The target was phosphoglycolate phosphatase from Kangiella. The site was a mostly helical surface on which a small hydrophobic patch lay among charged and polar side chains.

Target sequence: MTKLTFPDLVIFDLDGTLVDSAGDIQVAANNTFEELDLPEQPLNQIKRWIGGGAQVFVEQALEYFGKPEWFEQTYRLFMQFYRALPADRTVMFDGVQTLLDQLKQSGVKMAVVSNKPHELIGPIIKHLKLDDYFELVLGGDSLAEKKPSPEPLLHVCRELKVEPNKCWMVGDSSKDAEAAVNAKMPFVGVTYGYALNPSDIRPQGVKHTVVDSLEQLTPLISVERDAYA

The starting design was an 89-residue minibinder: MDRLSEGEREEAYRLYRELYEDVYEEYMRTMSLYPRYDEMSPEERRRYDEQVERHARQIKVLFRLRRLLRRPPASREEFERLLRELEAI

Structure prediction before any mutation:
């Protein structure tokens, strides 16, 4: 495991990294498909479309059905259904709470950078009682650019006055890894998310590590802090 | 068996859509207040939280109602039970 430098700031993806949101996305999507007389999709198919934000999700679903011309009505329905019930089945992944608590106790700044529309992020964070951890929360529509552009990561670094090489980007997909490479930011890949391929979270060009649970990072933080008496 | 006729199911679906639109609009109005949540008094926060929870319960019942009506045969007893559940929220 590559040893990362102890961070001044940790930036997290949301879906597939902090929270398992695929169940709520599936409910919204399948209600949408039913309104359009399209067949329901199983959870594993829904997961393949998660990561690029709501627009990309709908585009990929409609490409799958051969109906790209239905984008406008499908997007409106999907957002309507998702807005109506954004956090009913959404839970934190195992080990997330443990890491967040330790980072907060250690005075490490934290932020969220997601491609999910910003309006959907707040209700999820509030429902899971994660409000008090994050200095800044960006959605896919918060800036002109979204991941894999480095700009959302660099924006957070500027706002919080931390150099990119003293940050970790934590994510589950190629968009997170590519954003980190483009920002010259150390990367933590998680295996439990929605990545399509194992190589998606093992980028070349930045220091990186891969974990099966975020709590696997806590000994690195505790041990380094305690080494100095 | 005590099931909705096709005509009753169509009428019930129109009722569902009206109820959903009303609940959805009220829920979105409530959610628009979230950016000011930190400025709320403790009492205002409690009311906001209760409204969000109540609306979530309403939406879940409405999704179940929609599913019943789109997948015939639709039990009259189940339809009436879901309406009573919604009204009780």
């Amino acid at each position: 495991m590559t040893k990362l430098t102890f961070p001044d700031l940790v930036i997290f993806d949301l879906d597939g990294t902090l929270v398992d949101s695929a169940g709520d996305i599936q409910v919204a999507a399948n209600n949408t498909f039913e309104e359009l007389d399209l067949p329901e999709q199983p959870l594993n198919q829904i997961k393949r479309w998660i990561g690029g934000g709501a627009q990309v999700f709908v585009e990929q679903a409609l490409e799958y059905f051969g109906k790209p011309e239905w984008f406008e009505q499908t997007y409106r329905l999907f957002m309507q259904f998702y807005r109506a019930l954004p956090a009913d089945r959404t839970v934190m992944f195992d080990g997330v709470q443990t890491l967040l608590d330790q980072l907060k106790q250690s005075g490490v700044k934290m932020a969220v950078v997601s491609n999910k529309p910003h309006e959907l992020i707040g209700p999820i964070i509030k429902h899971l009682k994660l409000d008090d951890y994050f200095e800044l929360v960006l959605g896919g529509d918060s800036l002109a650019e979204k991941k894999p552009s480095p700009e959302p990561l660099l924006h957070v670094c500027r706002e919080l006055k931390v150099e990119p090489n003293k940050c970790w980007m934590v994510g589950d997909s190629s968009k997170d890894a590519e954003a980190a490479v483009n920002a010259k930011m150390p990367f933590v890949g998680v295996t439990y998310g929605y990545a399509l391929n194992p190589s998606d979270i093992r980028p070349q060009g930045v220091k990186h590590t891969v974990v099966d649970s975020l709590e696997q990072l806590t000994p690195l933080i505790s041990v380094e802090r305690d080494a100095y008496a | 068996m005590d099931r909705l006729s096709e005509g009753e199911r169509e009428e019930a679906y129109r009722l569902y859509r009206e109820l959903y639109e009303d609940v959805y609009e009220e829920y979105m109005r409530t959610m628009s207040l979230y950016p000011r949540y930190d400025e709320m008094s403790p009492e205002e926060r409690r009311r906001y939280d209760e409204q969000v929870e109540r609306h979530a319960r309403q939406i879940k019942v409405l999704f179940r109602l929609r599913r019943l009506l789109r997948r015939p045969p639709a039990s009259r007893e189940e339809f009436e039970r879901l309406l009573r559940e919604l009204e009780a929220i």

Nothing here was measured in an experiment; structures and binding outcomes alike were computed predictions.

In the starting model, the binder's first helix ran past target Gln80, Arg83 and Ala84 toward Pro123 and Lys126. Its second helix covered target Val27, Phe81 and Leu85, while arginines near the end of that helix faced the target's acidic Glu34, Glu35, Asp37 and Glu40.

Carrying Tyr27Phe, the binder was predicted to bind about as well as the starting design, which remained the current lead. Either ring rested against target Ala84 from the first helix, suggesting that the hydroxyl contributed little.

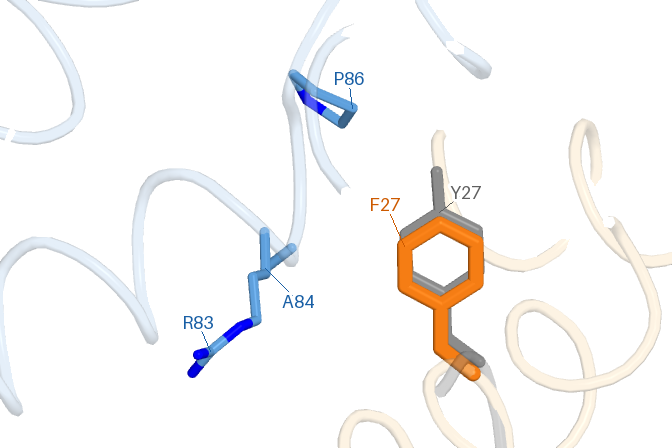
Tyr27Phe is shown with the old side chain in gray, the new one in orange, and target Arg83, Ala84 and Pro86 in blue. The close-ups each come from a single predicted structure, whose polar contacts are dashed; the discussion ignores those that don't recur across predictions.

The binder bearing Tyr34Ser was expected to stick to the target less well than the current lead. The tyrosine, late in the first helix, had lain against target Gly122 and Lys126. Serine made no lasting contact, and binder Tyr37 lost its hydrogen bond to target Lys126. The small side chain probably could not reach the surface the ring had covered.

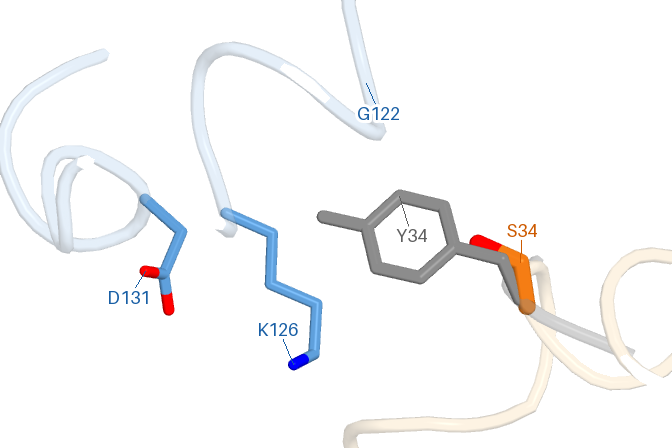
Tyr34Ser is shown beside target Gly122, Lys126 and Asp131.

The thing to know about Tyr34Phe was that it strengthened the predicted interaction, and this design became the current lead. The phenylalanine only grazed target Lys126, but contacts changed around it. Binder Tyr20 gained a hydrogen bond to the backbone of target Gln80, the backbone of binder Pro35 bonded to target Lys126, and binder Tyr37 settled against target Lys129. Meanwhile, target Lys126 lost its bonds to binder Tyr37 and Asp49, and binder Met31 left target Pro123. This exchange did not clearly explain the gain.

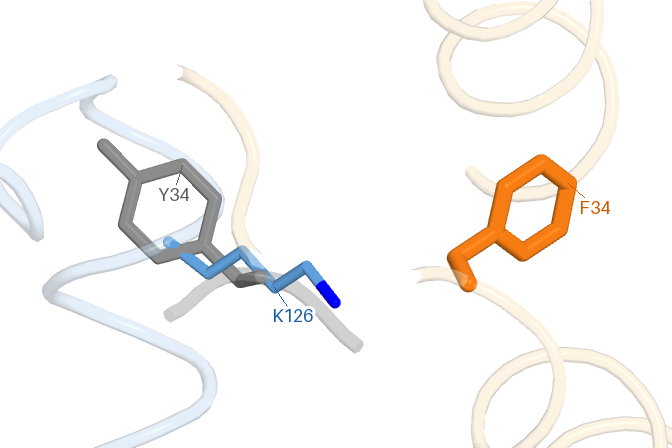
Tyr34Phe is shown near target Lys126, with the old binder laid onto the new pose.

The computed binding call for Met31Tyr was a loss against the current lead. The methionine, in the first helix, now had no stable contact, whereas tyrosine reached target Gly122, Pro123 and Lys126 and hydrogen-bonded to that lysine through its backbone. Binder Arg67 also gained a bond to target Asn31. These added contacts left the loss unexplained.

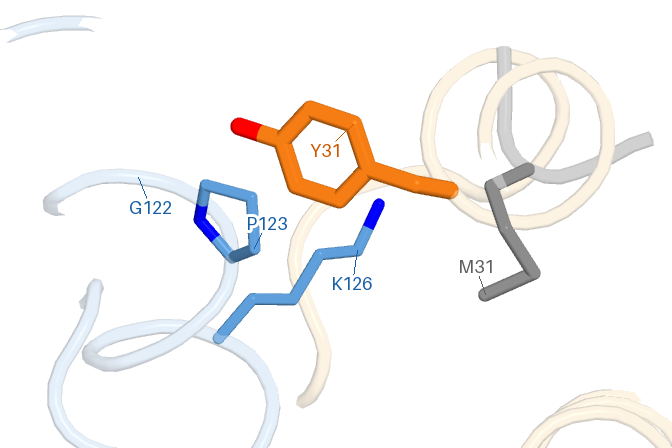
Met31Tyr is shown with target Gly122, Pro123 and Lys126.

The Tyr37Pro substitution sharply reduced predicted affinity. From a binder loop, the tyrosine had leaned on target Lys126 and Lys129 and made a backbone hydrogen bond to target Asp131. The variant could not be placed reliably on the target. Proline removes both the aromatic ring and the backbone amide hydrogen, and it restricts loop shape; any of these could have mattered.

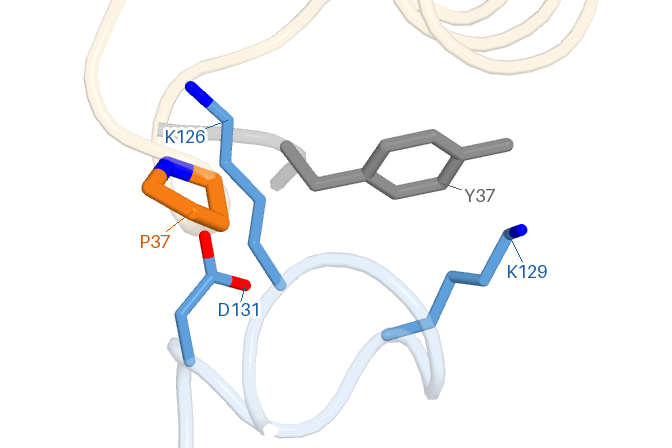
Tyr37Pro is laid onto the earlier design's pose beside target Lys126, Lys129 and Asp131.

Carrying Arg66Leu, the design was predicted to be a far weaker binder than the current lead. From the second helix, the arginine had formed salt bridges with target Glu34 and Glu35, hydrogen-bonded to target Asn31 and touched target Phe81. Leucine kept none of this, and binder Arg71 lost its bridge to target Glu34. New bonds from binder Arg17 and Glu21 to target Gln80 apparently could not compensate.

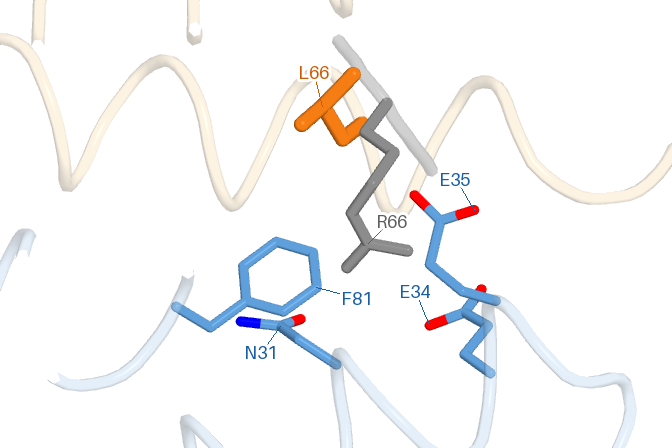
Arg66Leu is shown with target Asn31, Glu34, Glu35 and Phe81.

The binder bearing Arg66Glu was expected to stick far worse than the current lead. No dependable bound arrangement emerged, plausibly because a negative charge now faced target Glu34 and Glu35. Since neutral leucine had also fared badly, losing the arginine's charge and hydrogen bonding was the likelier shared cause.

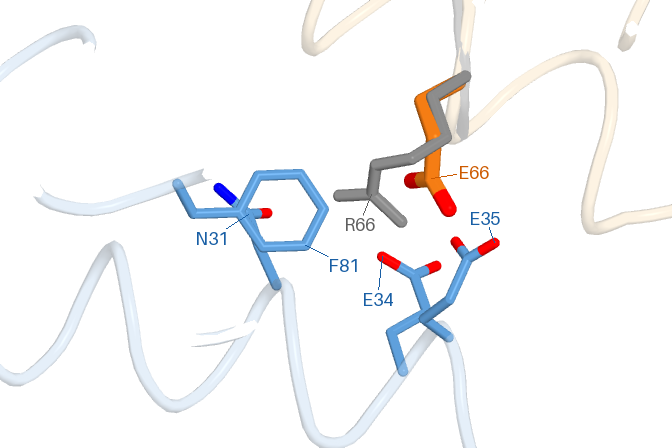
Arg66Glu is laid onto the earlier design's pose near target Asn31, Glu34, Glu35 and Phe81.

The main point about Met31Arg was that it weakened the modelled interaction. The arginine reached target Pro123, which methionine had not held in the current lead, and the binder shifted. Its first helix gained packing along target Gln80, Arg83 and Ala84, but the contacts that had appeared with Tyr34Phe were lost. With tyrosine also unfavorable, this position seemed to take larger side chains poorly.

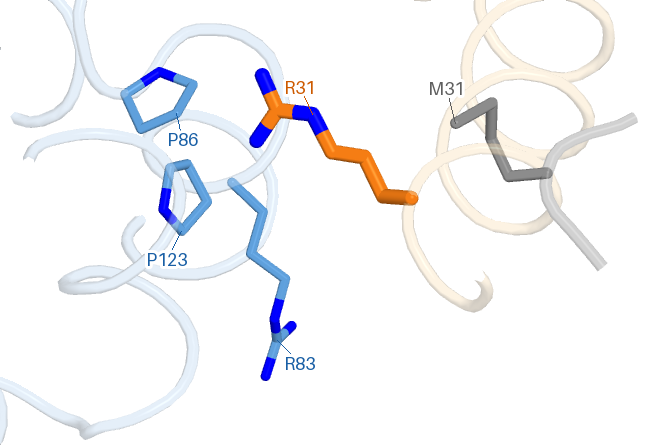
Met31Arg is shown with target Arg83, Pro86 and Pro123, the old binder laid onto the new pose.

The predicted binding call for Arg71Phe was a large loss. This loop arginine had paired with target Glu34, and without it the binder's placement became uncertain. An uncharged ring was presumably a poor partner for the acidic patch.

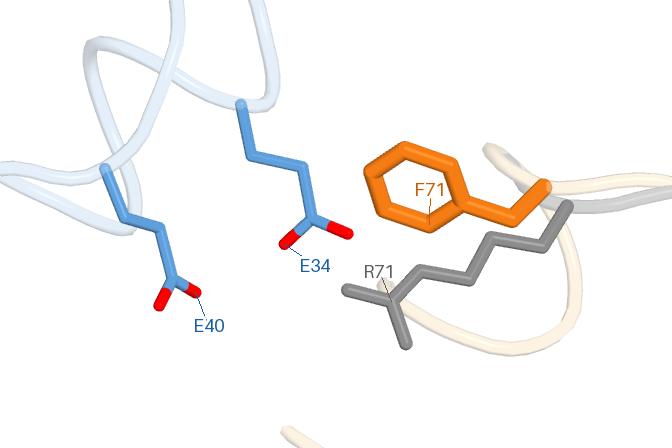
Arg71Phe is laid onto the earlier design's pose beside target Glu34 and Glu40.

The Lys60Tyr substitution greatly reduced computed affinity. The lysine, in the second helix, had lain against target Leu85 and formed a salt bridge with target Asp88. Tyrosine still touched both and hydrogen-bonded to target Asp88 and Arg89, suggesting that neutral bonds could not replace the charge pair.

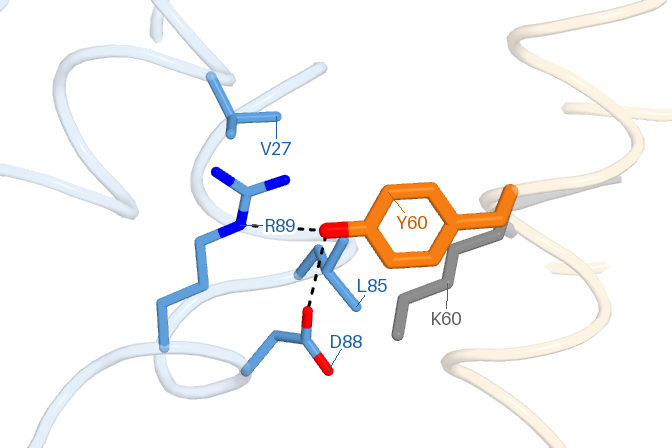
Lys60Tyr is shown among target Val27, Leu85, Asp88 and Arg89.

Carrying Tyr20Phe, the design was predicted to be a stronger binder, and it became the current lead as Tyr34Phe + Tyr20Phe. This first-helix ring gave up its hydrogen bond to the backbone of target Gln80, stayed against Gln80 and Ala84, and reached target Phe81. Binder Glu21 and Tyr24 gained contact with target Gln80, and binder Tyr27 with target Ala84, although binder Pro35 and Tyr37 lost contacts. Removing the hydroxyl may have let the helix seat more closely.

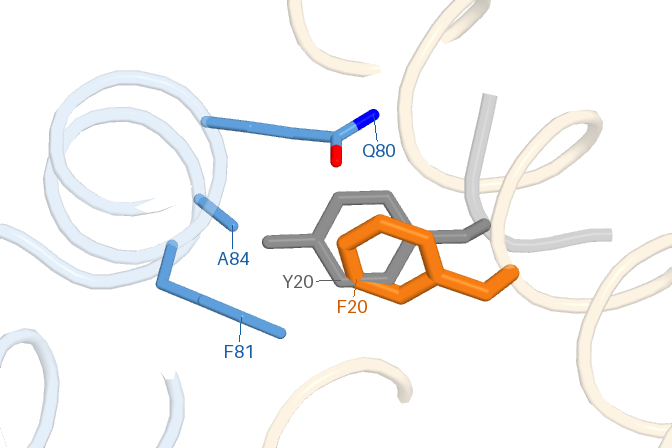
Tyr20Phe is shown with target Gln80, Phe81 and Ala84.

The binder bearing Tyr24Asp was modelled as holding the target far less well than the current lead. The tyrosine had spanned target Gln80, Arg83 and Ala84, whereas aspartate only brushed Ala84. Farther along the first helix, binder Tyr27, Met28 and Met31 also lost their packing, so the ring probably supported that whole stretch. Binder Asp49 gained a salt bridge to target Lys129, seemingly too little in return.

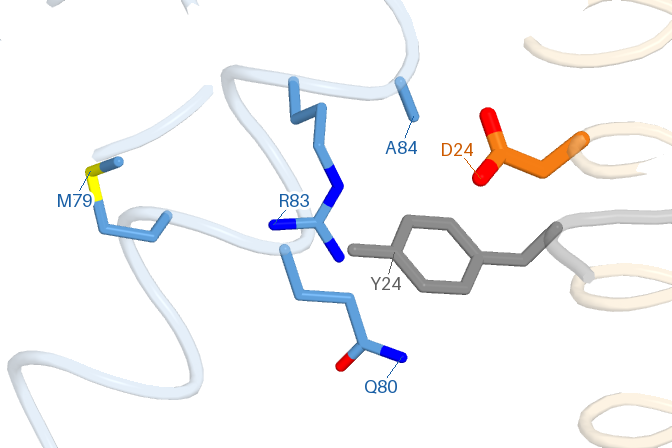
Tyr24Asp is shown beside target Met79, Gln80, Arg83 and Ala84.

The thing to know about Phe63Trp was that it left the predicted interaction about the same, so it was not kept. Both rings sat against target Val27, Phe81 and Leu85 from the second helix, and this hydrophobic patch appeared to accept either. Contacts returned at binder Pro35 and Tyr37 while others dropped away at binder Glu21, Tyr24 and Tyr27.

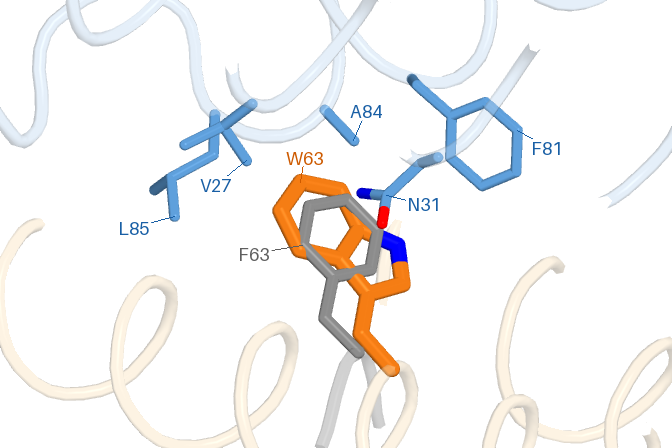
Phe63Trp is shown with target Val27, Asn31, Phe81, Ala84 and Leu85.

The computed binding call for Tyr27Gln was a gain, and the mutation joined the current lead. Glutamine preserved the contact with target Ala84 and added a hydrogen bond to its backbone. A flexible amide could probably meet that backbone as neither tyrosine nor phenylalanine had.

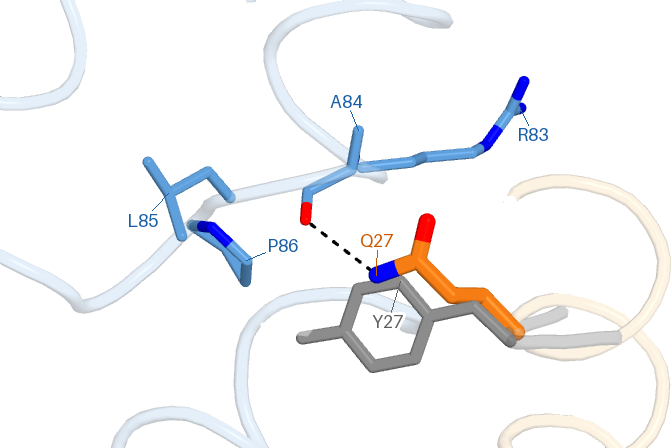
Tyr27Gln is shown near target Arg83, Ala84, Leu85 and Pro86.

The Tyr24Trp substitution lowered predicted affinity relative to the current lead. Tryptophan stayed against target Gln80 and Ala84 and bonded to the Gln80 backbone, but it no longer covered target Arg83. Aspartate had lost that contact too, pointing to the fit of tyrosine across this surface as the useful feature.

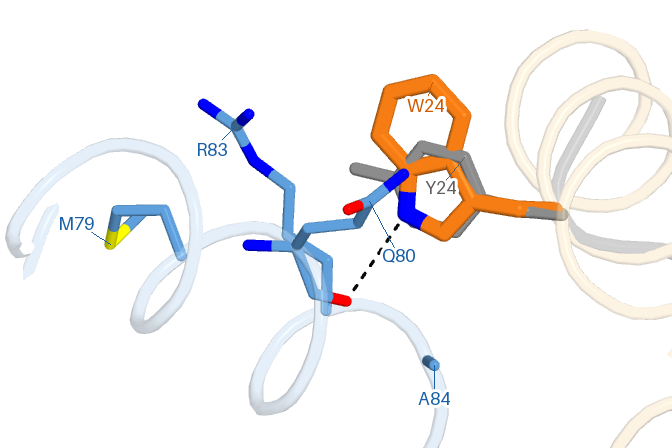
Tyr24Trp is shown with target Met79, Gln80, Arg83 and Ala84.

Carrying Tyr16Asn, the binder was expected to bind much like the current lead, which stayed unchanged. The first-helix tyrosine had only skimmed target Phe81, and asparagine made no persistent contact, consistent with a peripheral position. Elsewhere, binder Arg70 replaced Arg71 in pairing with target Glu34, and binder Arg17 paired with target Glu35.

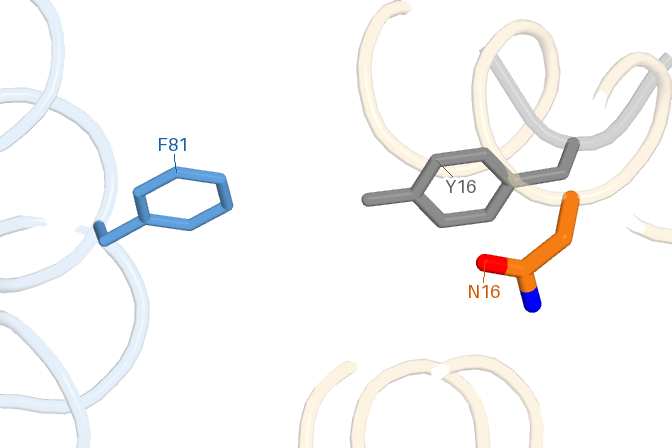
Tyr16Asn is shown beside target Phe81.

The best design overall was Tyr20Phe + Tyr27Gln + Tyr34Phe. It was predicted to bind far better than the starting design, and its interface was modelled with confidence.

Final sequence: MDRLSEGEREEAYRLYRELFEDVYEEQMRTMSLFPRYDEMSPEERRRYDEQVERHARQIKVLFRLRRLLRRPPASREEFERLLRELEAI

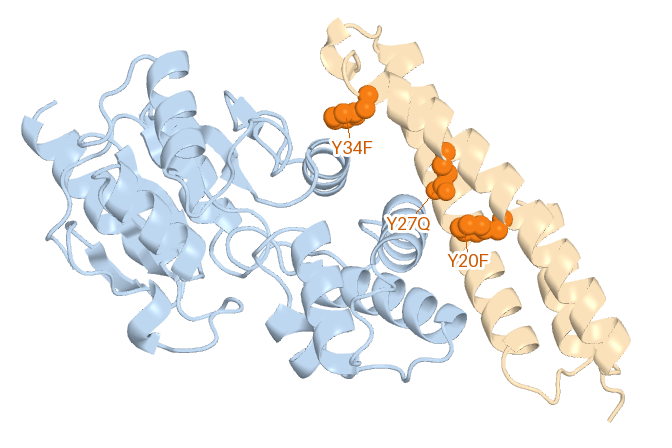
The whole final complex is shown with the target in pale blue, the binder in pale orange, and the Tyr20Phe, Tyr27Gln and Tyr34Phe side chains as orange spheres.

The predictions favored a binder that met the target's acidic residues with positive charge: Arg66 toward target Glu34 and Glu35, Arg71 toward target Glu34 and Glu40, and Lys60 toward target Asp88. At binder position 63, phenylalanine and tryptophan both suited the hydrophobic patch. Along the first helix, the preferred residues were Phe20 and Tyr24 over the target surface from Gln80 to Ala84, Gln27 for a bond to the target Ala84 backbone, and Phe34 near target Lys126. Binder position 16 seemed to matter little.

The changes the predictions most disfavored were removing or reversing those positive charges, replacing binder Tyr37 with proline, and replacing binder Tyr24 with aspartate. Serine at binder position 34, tryptophan at 24, and tyrosine or arginine at 31 were also unfavorable. Extra contacts alone were a poor guide, since several designs added them and still lost predicted affinity.